A binder for this site on the DUF3189 family protein from Alkaliphilus faces a mixed chemical problem. Exposed strands present tyrosines and aliphatic side chains, whose burial is favorable, but among them lie lysines, whose charges need water or a polar partner. Every structure and outcome here was computed, with effects on binding inferred from modelled complexes rather than measured.

Target sequence: MKIIYIFRNNDYAAILAAYIHLKINIPPNLEQAPLKKMKLYYMGVDEEQRQVYLLKYSMKKHILMNILHGVGNIFNEGIRIIELKRFDGFLNNVYARYTNQYKMKKYRKELEDYIHENNL

Starting nanobody: QVQLVESGGGLVQAGGSLRLSCAASGFSVSDDSMHWYRQAPGKEREWVAAIALLGGVTHYADSVKGRFTISRDNAKNTVYLQMNSLKPEDTAVYYCNVLRVDSDGVIPDYWGQGTQVTVSA

Modelled complex:
Amino acid sequence: MKIIYIFRNNDYAAILAAYIHLKINIPPNLEQAPLKKMKLYYMGVDEEQRQVYLLKYSMKKHILMNILHGVGNIFNEGIRIIELKRFDGFLNNVYARYTNQYKMKKYRKELEDYIHENNL
Amino acid sequence: QVQLVESGGGLVQAGGSLRLSCAASGFSVSDDSMHWYRQAPGKEREWVAAIALLGGVTHYADSVKGRFTISRDNAKNTVYLQMNSLKPEDTAVYYCNVLRVDSDGVIPDYWGQGTQVTVSA
Repeated sequence: MKIIYIFRNNDYAAILAAYIHLKINIPPNLEQAPLKKMKLYYMGVDEEQRQVYLLKYSMKKHILMNILHGVGNIFNEGIRIIELKRFDGFLNNVYARYTNQYKMKKYRKELEDYIHENNL
Repeated sequence: QVQLVESGGGLVQAGGSLRLSCAASGFSVSDDSMHWYRQAPGKEREWVAAIALLGGVTHYADSVKGRFTISRDNAKNTVYLQMNSLKPEDTAVYYCNVLRVDSDGVIPDYWGQGTQVTVSA
């Protein structure tokens, strides 16, 4: 099974979601180069042997969803698409991440809860 | 335009070693995560190993962990699978693979032809 986190804007949220899902220790100062649009980033395999990918998309969501479901046919396996939704828009600004530690802790907790609610 | 050509398979005795190669063209192996899969006769294709784009982190299926090593040579645009301590259960056709979405949003099927590995008891 492939798990694909899709987002438009917030590279930090995407990488954080993958770290939470894969149970990787989150470094205090998470370094990242900008993620390229329309590029699948393999992040690892979870304890259930599901492959985890990130995809920053720039096309209409319904077109992307149809393309990604086609991947299931190519690999003969299940595909699960996880949207970051409300997490995609917040904390996209570097200064907001550094200047408001309380919002950062709350944001991380809410994203963790979102991932667990999706059985991930 | 994208091509993956596997090589280095063959017949080997149990406990032996082989090194598989995957020559890529149409993209750079340094720009994507690369994977190895295998398919034994009468079985579904199974994932074997990956080398991630970010940090070059490697991952392995439990059945091959500690025996197989994935690596890449960016200058040769090639990915390798070093297979040690081979078992008869490792007999399969081995495929390298990349999962890409191109700039037009099309996902081409990037399976190579595969290379046969046969491990005799």

Each chain is numbered sequentially, without an antibody numbering scheme. All mutations were in the nanobody, and each variant was built on and compared with the incumbent, the best design so far.

## Variant 1: L99M

L99M, in CDR3, brought a large predicted loss. The leucine had nestled against target K2, L40, Y53, V71 and F75, whereas the mutant could not be placed reliably. Methionine is also hydrophobic, so leucine's compact, branched shape may have mattered.

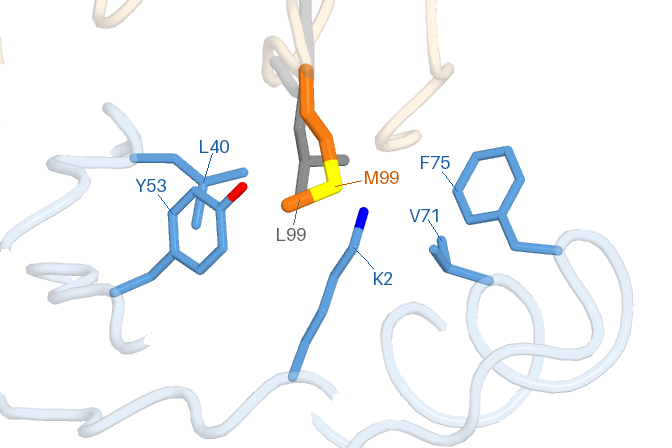
L99M is shown with target K2, L40, Y53, V71 and F75, with the old side chain gray, the new one orange and target residues blue. In every panel, a dashed line is a polar contact in that particular model; a bond that most other predictions lack is treated as absent in the text.

## Variant 2: D32E and S33K

Pairing D32E with S33K in CDR1 caused a large predicted loss. Binder D32 had formed a salt bridge with target K39, and S33 had rested on target Y42. No dependable pose emerged. Glutamate's extra length or lysine's bulk and charge could have been responsible.

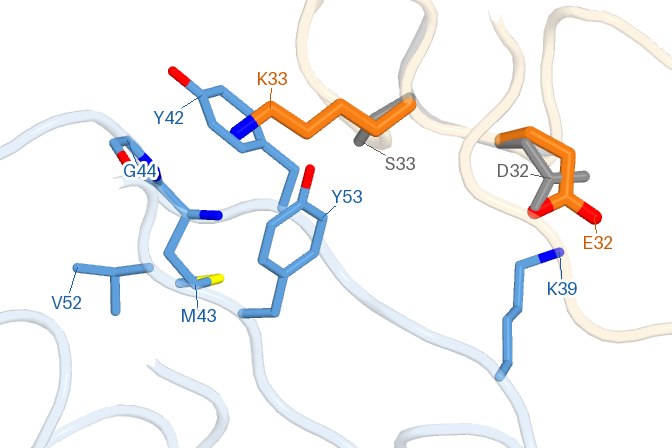
D32E and S33K are laid onto the incumbent's pose near target K39, Y42 and Y53.

## Variant 3: L99Y

With L99Y, the predicted loss was large and the binding mode uncertain. A rigid ring bearing a hydroxyl probably fitted poorly where leucine had sat among target L40, Y53 and F75.

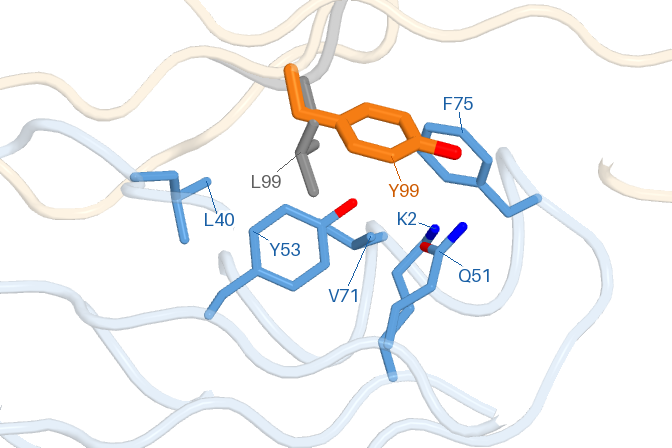
L99Y is laid onto the incumbent's pose among target K2, L40, Y53 and F75.

## Variant 4: N97S and G105L

The CDR3 mutations N97S and G105L produced a large predicted loss. Binder N97 had leaned on target F75, while G105 had grazed target M59 and I67. The complex became ill defined, perhaps because serine offered less surface or because leucine restricted a loop that relied on glycine's flexibility.

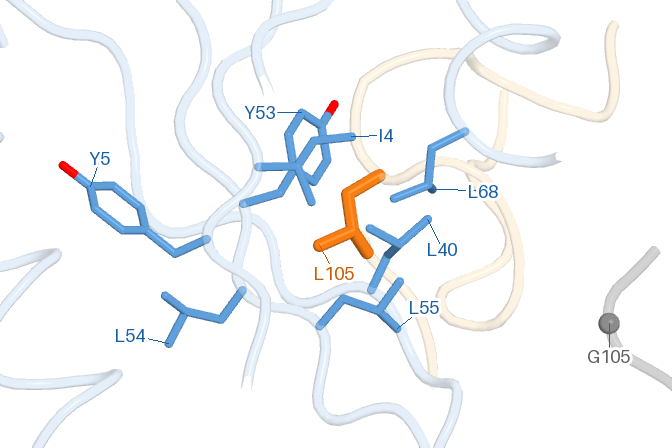
G105L is laid onto the incumbent's pose near target I4, L40, Y53 and L55.

## Variant 5: L54E and S103A

L54E in CDR2 and S103A in CDR3 yielded a predicted gain. Position 54 gave up its packing on target Y41 and M43 without finding a steady partner, A103 newly brushed target M59, and binder H59 acquired a hydrogen bond to target Y42. The leucine's contacts thus appeared dispensable, though neither mutation could be credited alone. Both were carried forward in the new incumbent.

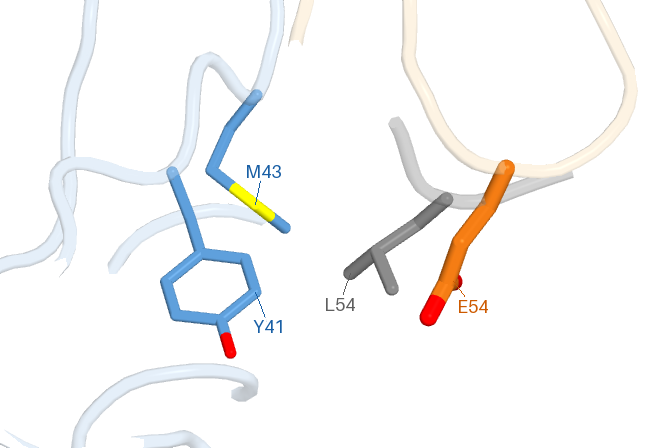
L54E is shown beside target Y41 and M43.

## Variant 6: S33T

S33T, in CDR1, led to a large predicted loss. Serine had lain against target Y42, and threonine left the pose unresolved. Since threonine keeps the hydroxyl and adds only a methyl group, there was probably little spare room beside the ring.

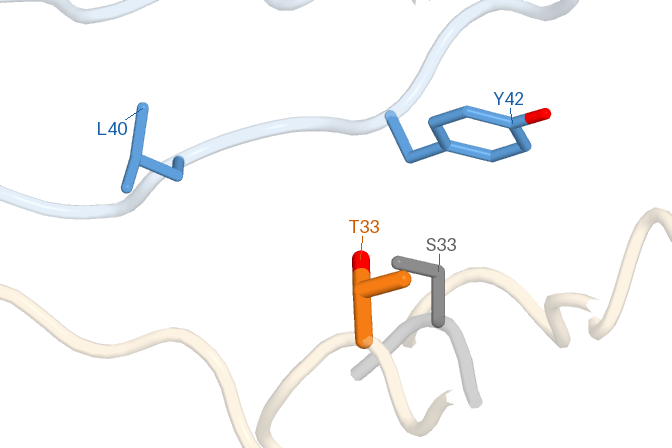
S33T is shown beside target L40 and Y42.

## Variant 7: A52I and D109S

Combining A52I in CDR2 with D109S in CDR3 gave a large predicted loss. Binder A52 had touched target Y42, and D109 had just reached target I74. The variant had no trustworthy placement. Isoleucine may have crowded the tyrosine, but removing the aspartate's charge could also have mattered.

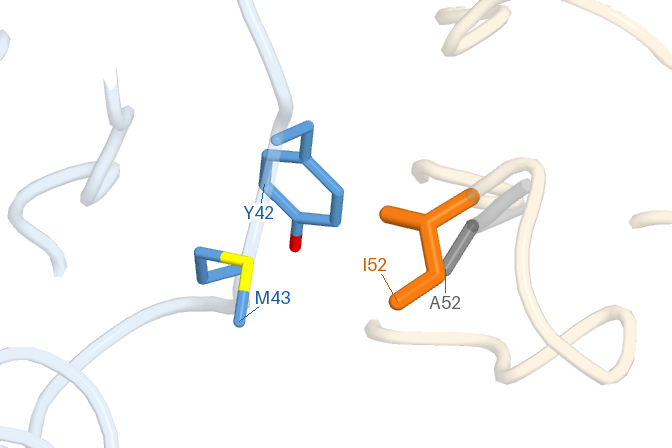
A52I is laid onto the incumbent's pose beside target Y42 and M43.

## Variant 8: D104E

D104E, in CDR3, delivered a predicted gain. Neither acid touched the target consistently, so direct contacts did not explain it. Binder V101 did begin to pack on target M38, suggesting that the loop had settled differently. This variant became the incumbent.

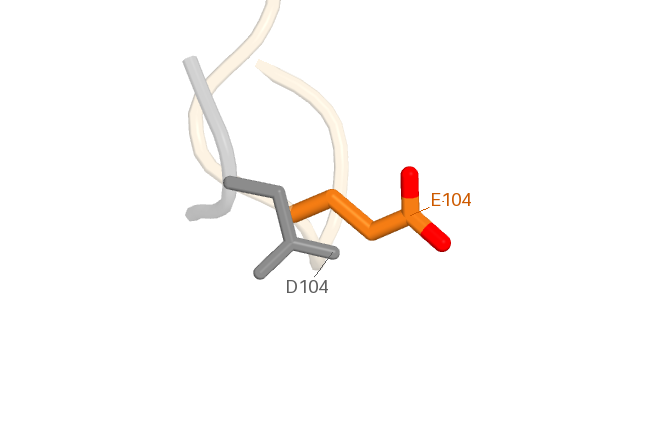
D104E is shown with no target residue close enough to be drawn.

## Variant 9: L53F and G105A

For L53F in CDR2 with G105A in CDR3, the result was a large predicted loss. Phenylalanine kept leucine's contact with target Y41, alanine pressed on target M59, and binder H59 met target G44. However, the salt bridge from binder D32 to target K39 disappeared, as did V101's contact with target M38. The added packing apparently failed to repay these disturbances.

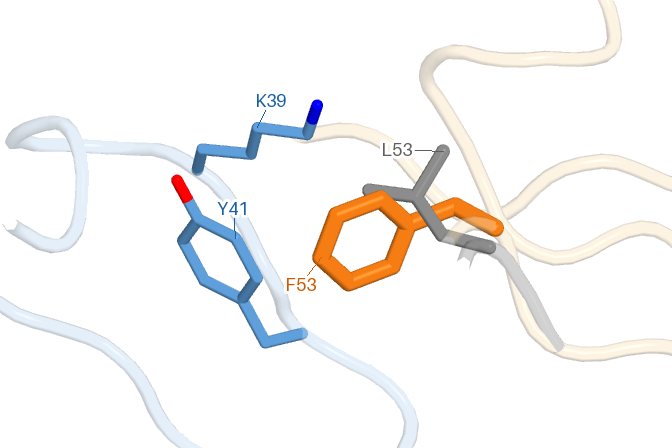
L53F is shown beside target K39 and Y41.

## Variant 10: S33N and G105S

S33N and G105S together incurred a large predicted loss, with no reliable pose. Asparagine enlarged the CDR1 residue facing target Y42, while serine replaced the CDR3 glycine near target M59 and I67. Crowding at position 33 would agree with the threonine result, although the effects were not separable.

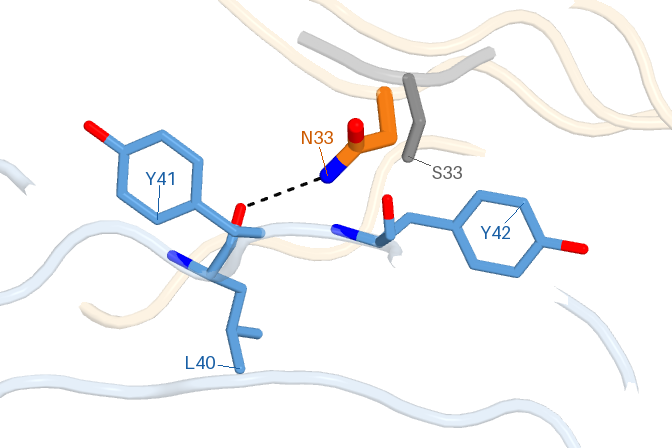
S33N is shown beside target L40, Y41 and Y42.

## Variant 11: D32F and H59L

D32F in CDR1 and H59L in CDR2 resulted in a large predicted loss. Binder D32 had paired with target K39, while H59 had hydrogen-bonded to target Y42 and packed against it and V45. The model found no convincing arrangement, plausibly because neither nonpolar replacement could supply those polar interactions.

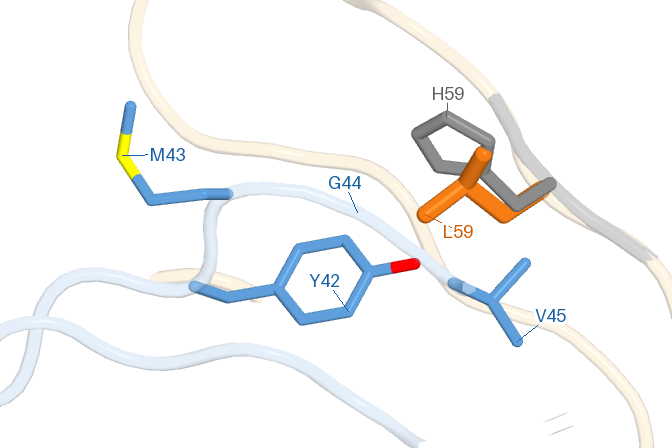
H59L is laid onto the incumbent's pose near target Y42, G44 and V45.

## Variant 12: D109N

D109N, in CDR3, came with a large predicted loss. Aspartate had packed on target I74, but asparagine made no lasting contact. The two are nearly the same size, which pointed to a role for the negative charge, though the lost contact did not explain it.

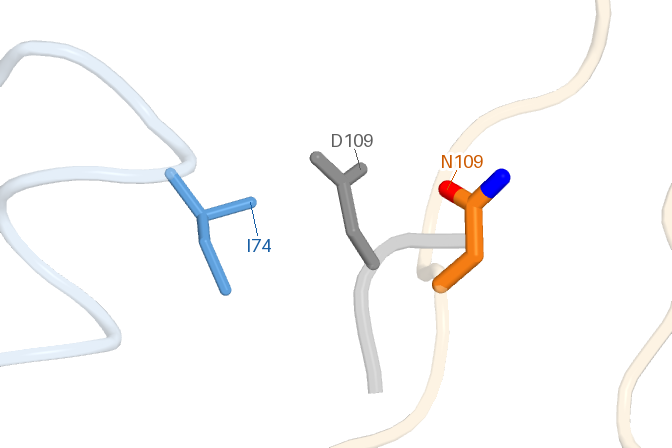
D109N is shown with target I74.

## Variant 13: E54Y and L99K

The pair E54Y and L99K suffered a large predicted loss, leaving the pose in doubt. In CDR2, E54 had only skimmed target Q32. In CDR3, lysine put a positive charge where leucine had contacted target K2 and a largely nonpolar patch, making it the likelier, though unproven, cause.

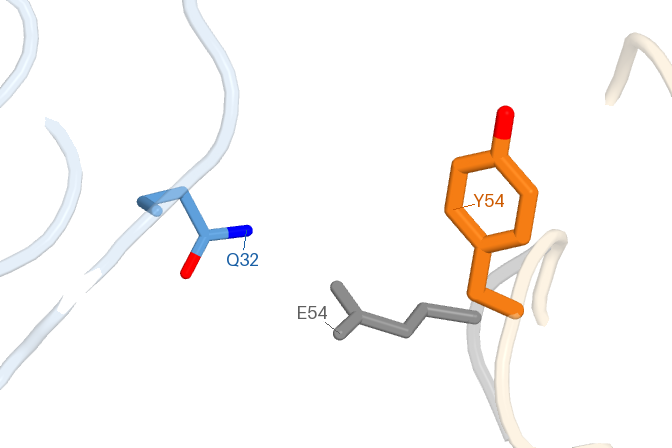
E54Y is laid onto the incumbent's pose near target Q32.

## Variant 14: H35Y

A large predicted loss followed H35Y in CDR1. Histidine had packed on target Y42, but the mutant could not be positioned with confidence. Tyrosine's longer side chain may have overfilled the space.

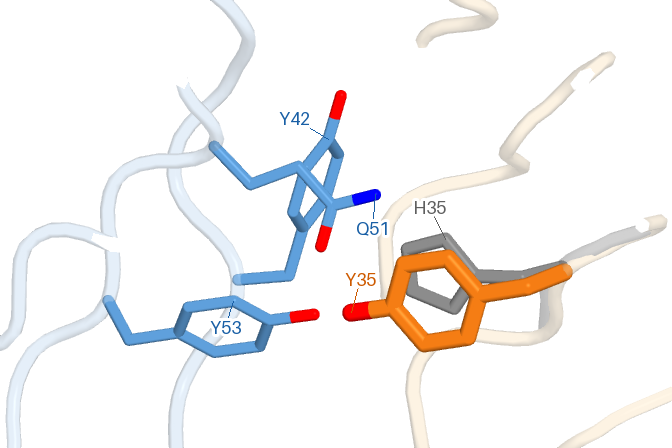
H35Y is laid onto the incumbent's pose among target Y42, Q51 and Y53.

## Variant 15: A52F and L99I

A52F in CDR2 with L99I in CDR3 showed a large predicted loss and no settled binding mode. Phenylalanine added bulk where alanine had met target Y42. Isoleucine moved leucine's branch toward the backbone, altering the shape offered to target L40 and Y53. Either could have spoiled the fit.

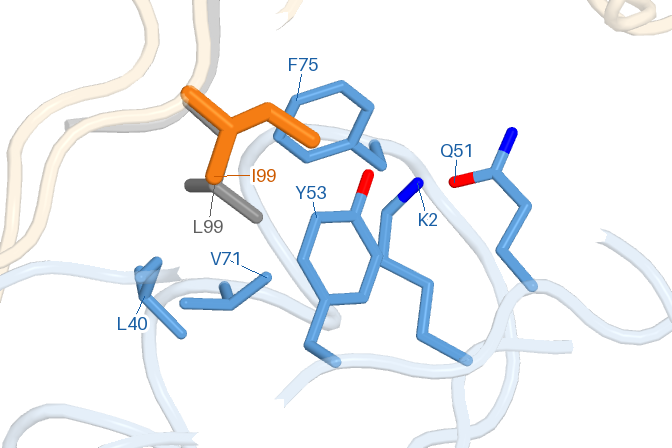
L99I is laid onto the incumbent's pose among target K2, L40, Y53 and F75.

## Variant 16: P108E and D109E

The adjacent CDR3 mutations P108E and D109E gave a predicted gain. Both positions left target I74 as the pose shifted. E108 had no steady partner, while E109 formed a salt bridge with target K2 despite lying near the like charge of target E77. Binder Y37 lost its hydrogen bond to that lysine.

Binder D31 traded its backbone hydrogen bond to target K39 for a salt bridge, replacing that of D32. Binder E54 paired with target K36, and H35 regained a hydrogen bond to target Y53 seen in the starting design. Better charge pairing may explain the gain, which belonged to the mutations jointly. Both entered the incumbent.

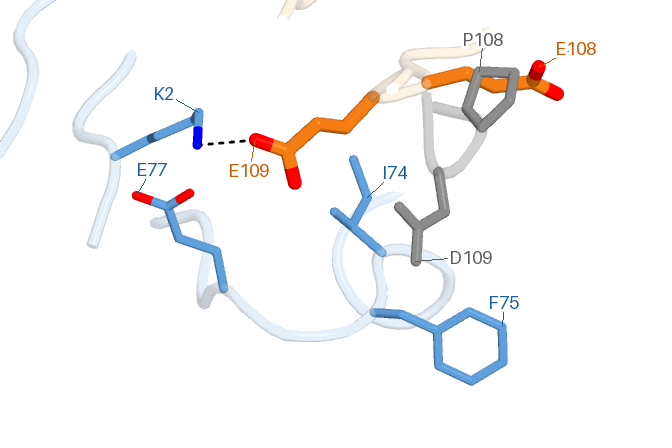
P108E and D109E are shown near target K2, I74, F75 and E77, with the old binder laid onto the new pose.

## Variant 17: D31P and L53R

D31P in CDR1 and L53R in CDR2 met with a large predicted loss, and no credible pose was found. Proline removed the acid paired with target K39, while arginine replaced a leucine resting on target K39 and Y41. Together they probably made the lysine's surroundings repulsive.

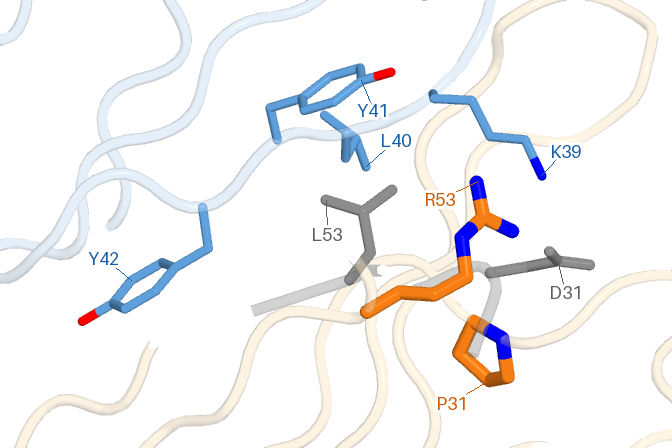
D31P and L53R are laid onto the incumbent's pose near target K39, L40 and Y41.

## Variant 18: I107R

For I107R, in CDR3, the predicted loss was large and the placement unreliable. Isoleucine had lightly touched target I4, L55, I67, I74, I79 and I81. Arginine's charge would find little compensation in such aliphatic surroundings, so even loose contacts seemed to constrain the chemistry.

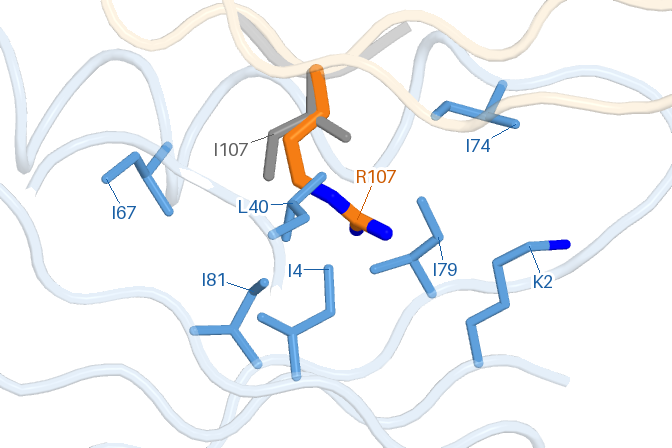
I107R is laid onto the incumbent's pose near target I4, I67, I74, I79 and I81.

## What the predictions favor

The best design was variant 16, carrying L54E, S103A, D104E, P108E and D109E. It had a confidently modelled interface and a large predicted gain over the start.

Final nanobody: QVQLVESGGGLVQAGGSLRLSCAASGFSVSDDSMHWYRQAPGKEREWVAAIALEGGVTHYADSVKGRFTISRDNAKNTVYLQMNSLKPEDTAVYYCNVLRVDAEGVIEEYWGQGTQVTVSA

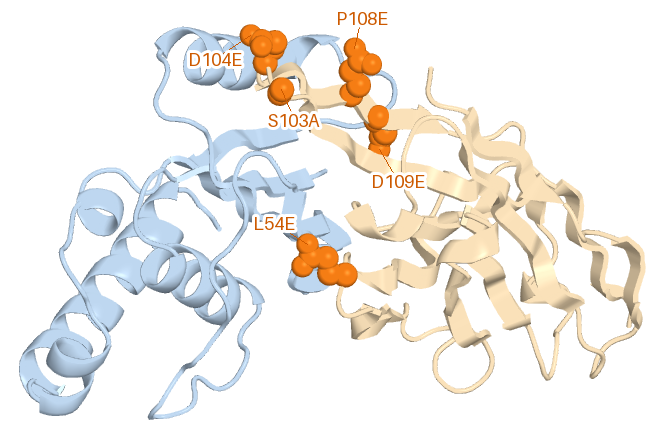
The final complex is shown with the target pale blue, the binder pale orange and side chains that differ from the start as orange spheres.

The predictions favored a closely fitted center. Target Y42 was covered by binder S33, H35, A50 and H59, suiting small residues and histidines. Leucine at binder position 99 met target K2, L40 and Y53, and no replacement tried matched it. Binder W47, L53 and V101 supplied further nonpolar packing.

Around that center, the models favored acids, with binder D31, E54 and E109 reaching target K39, K36 and K2, respectively. Binder E104 ultimately hydrogen-bonded to target H62 and made a backbone hydrogen bond with target N66.

The clearest changes to avoid were enlarging binder S33 or H35, reshaping L99, neutralizing position 109 and placing a positive charge at 107. Replacing A52 or G105 also looked unfavorable, but only paired mutations tested them. Overall, the predictions favored preserving the snug packing on the target's strands and offering carboxylates to its lysines.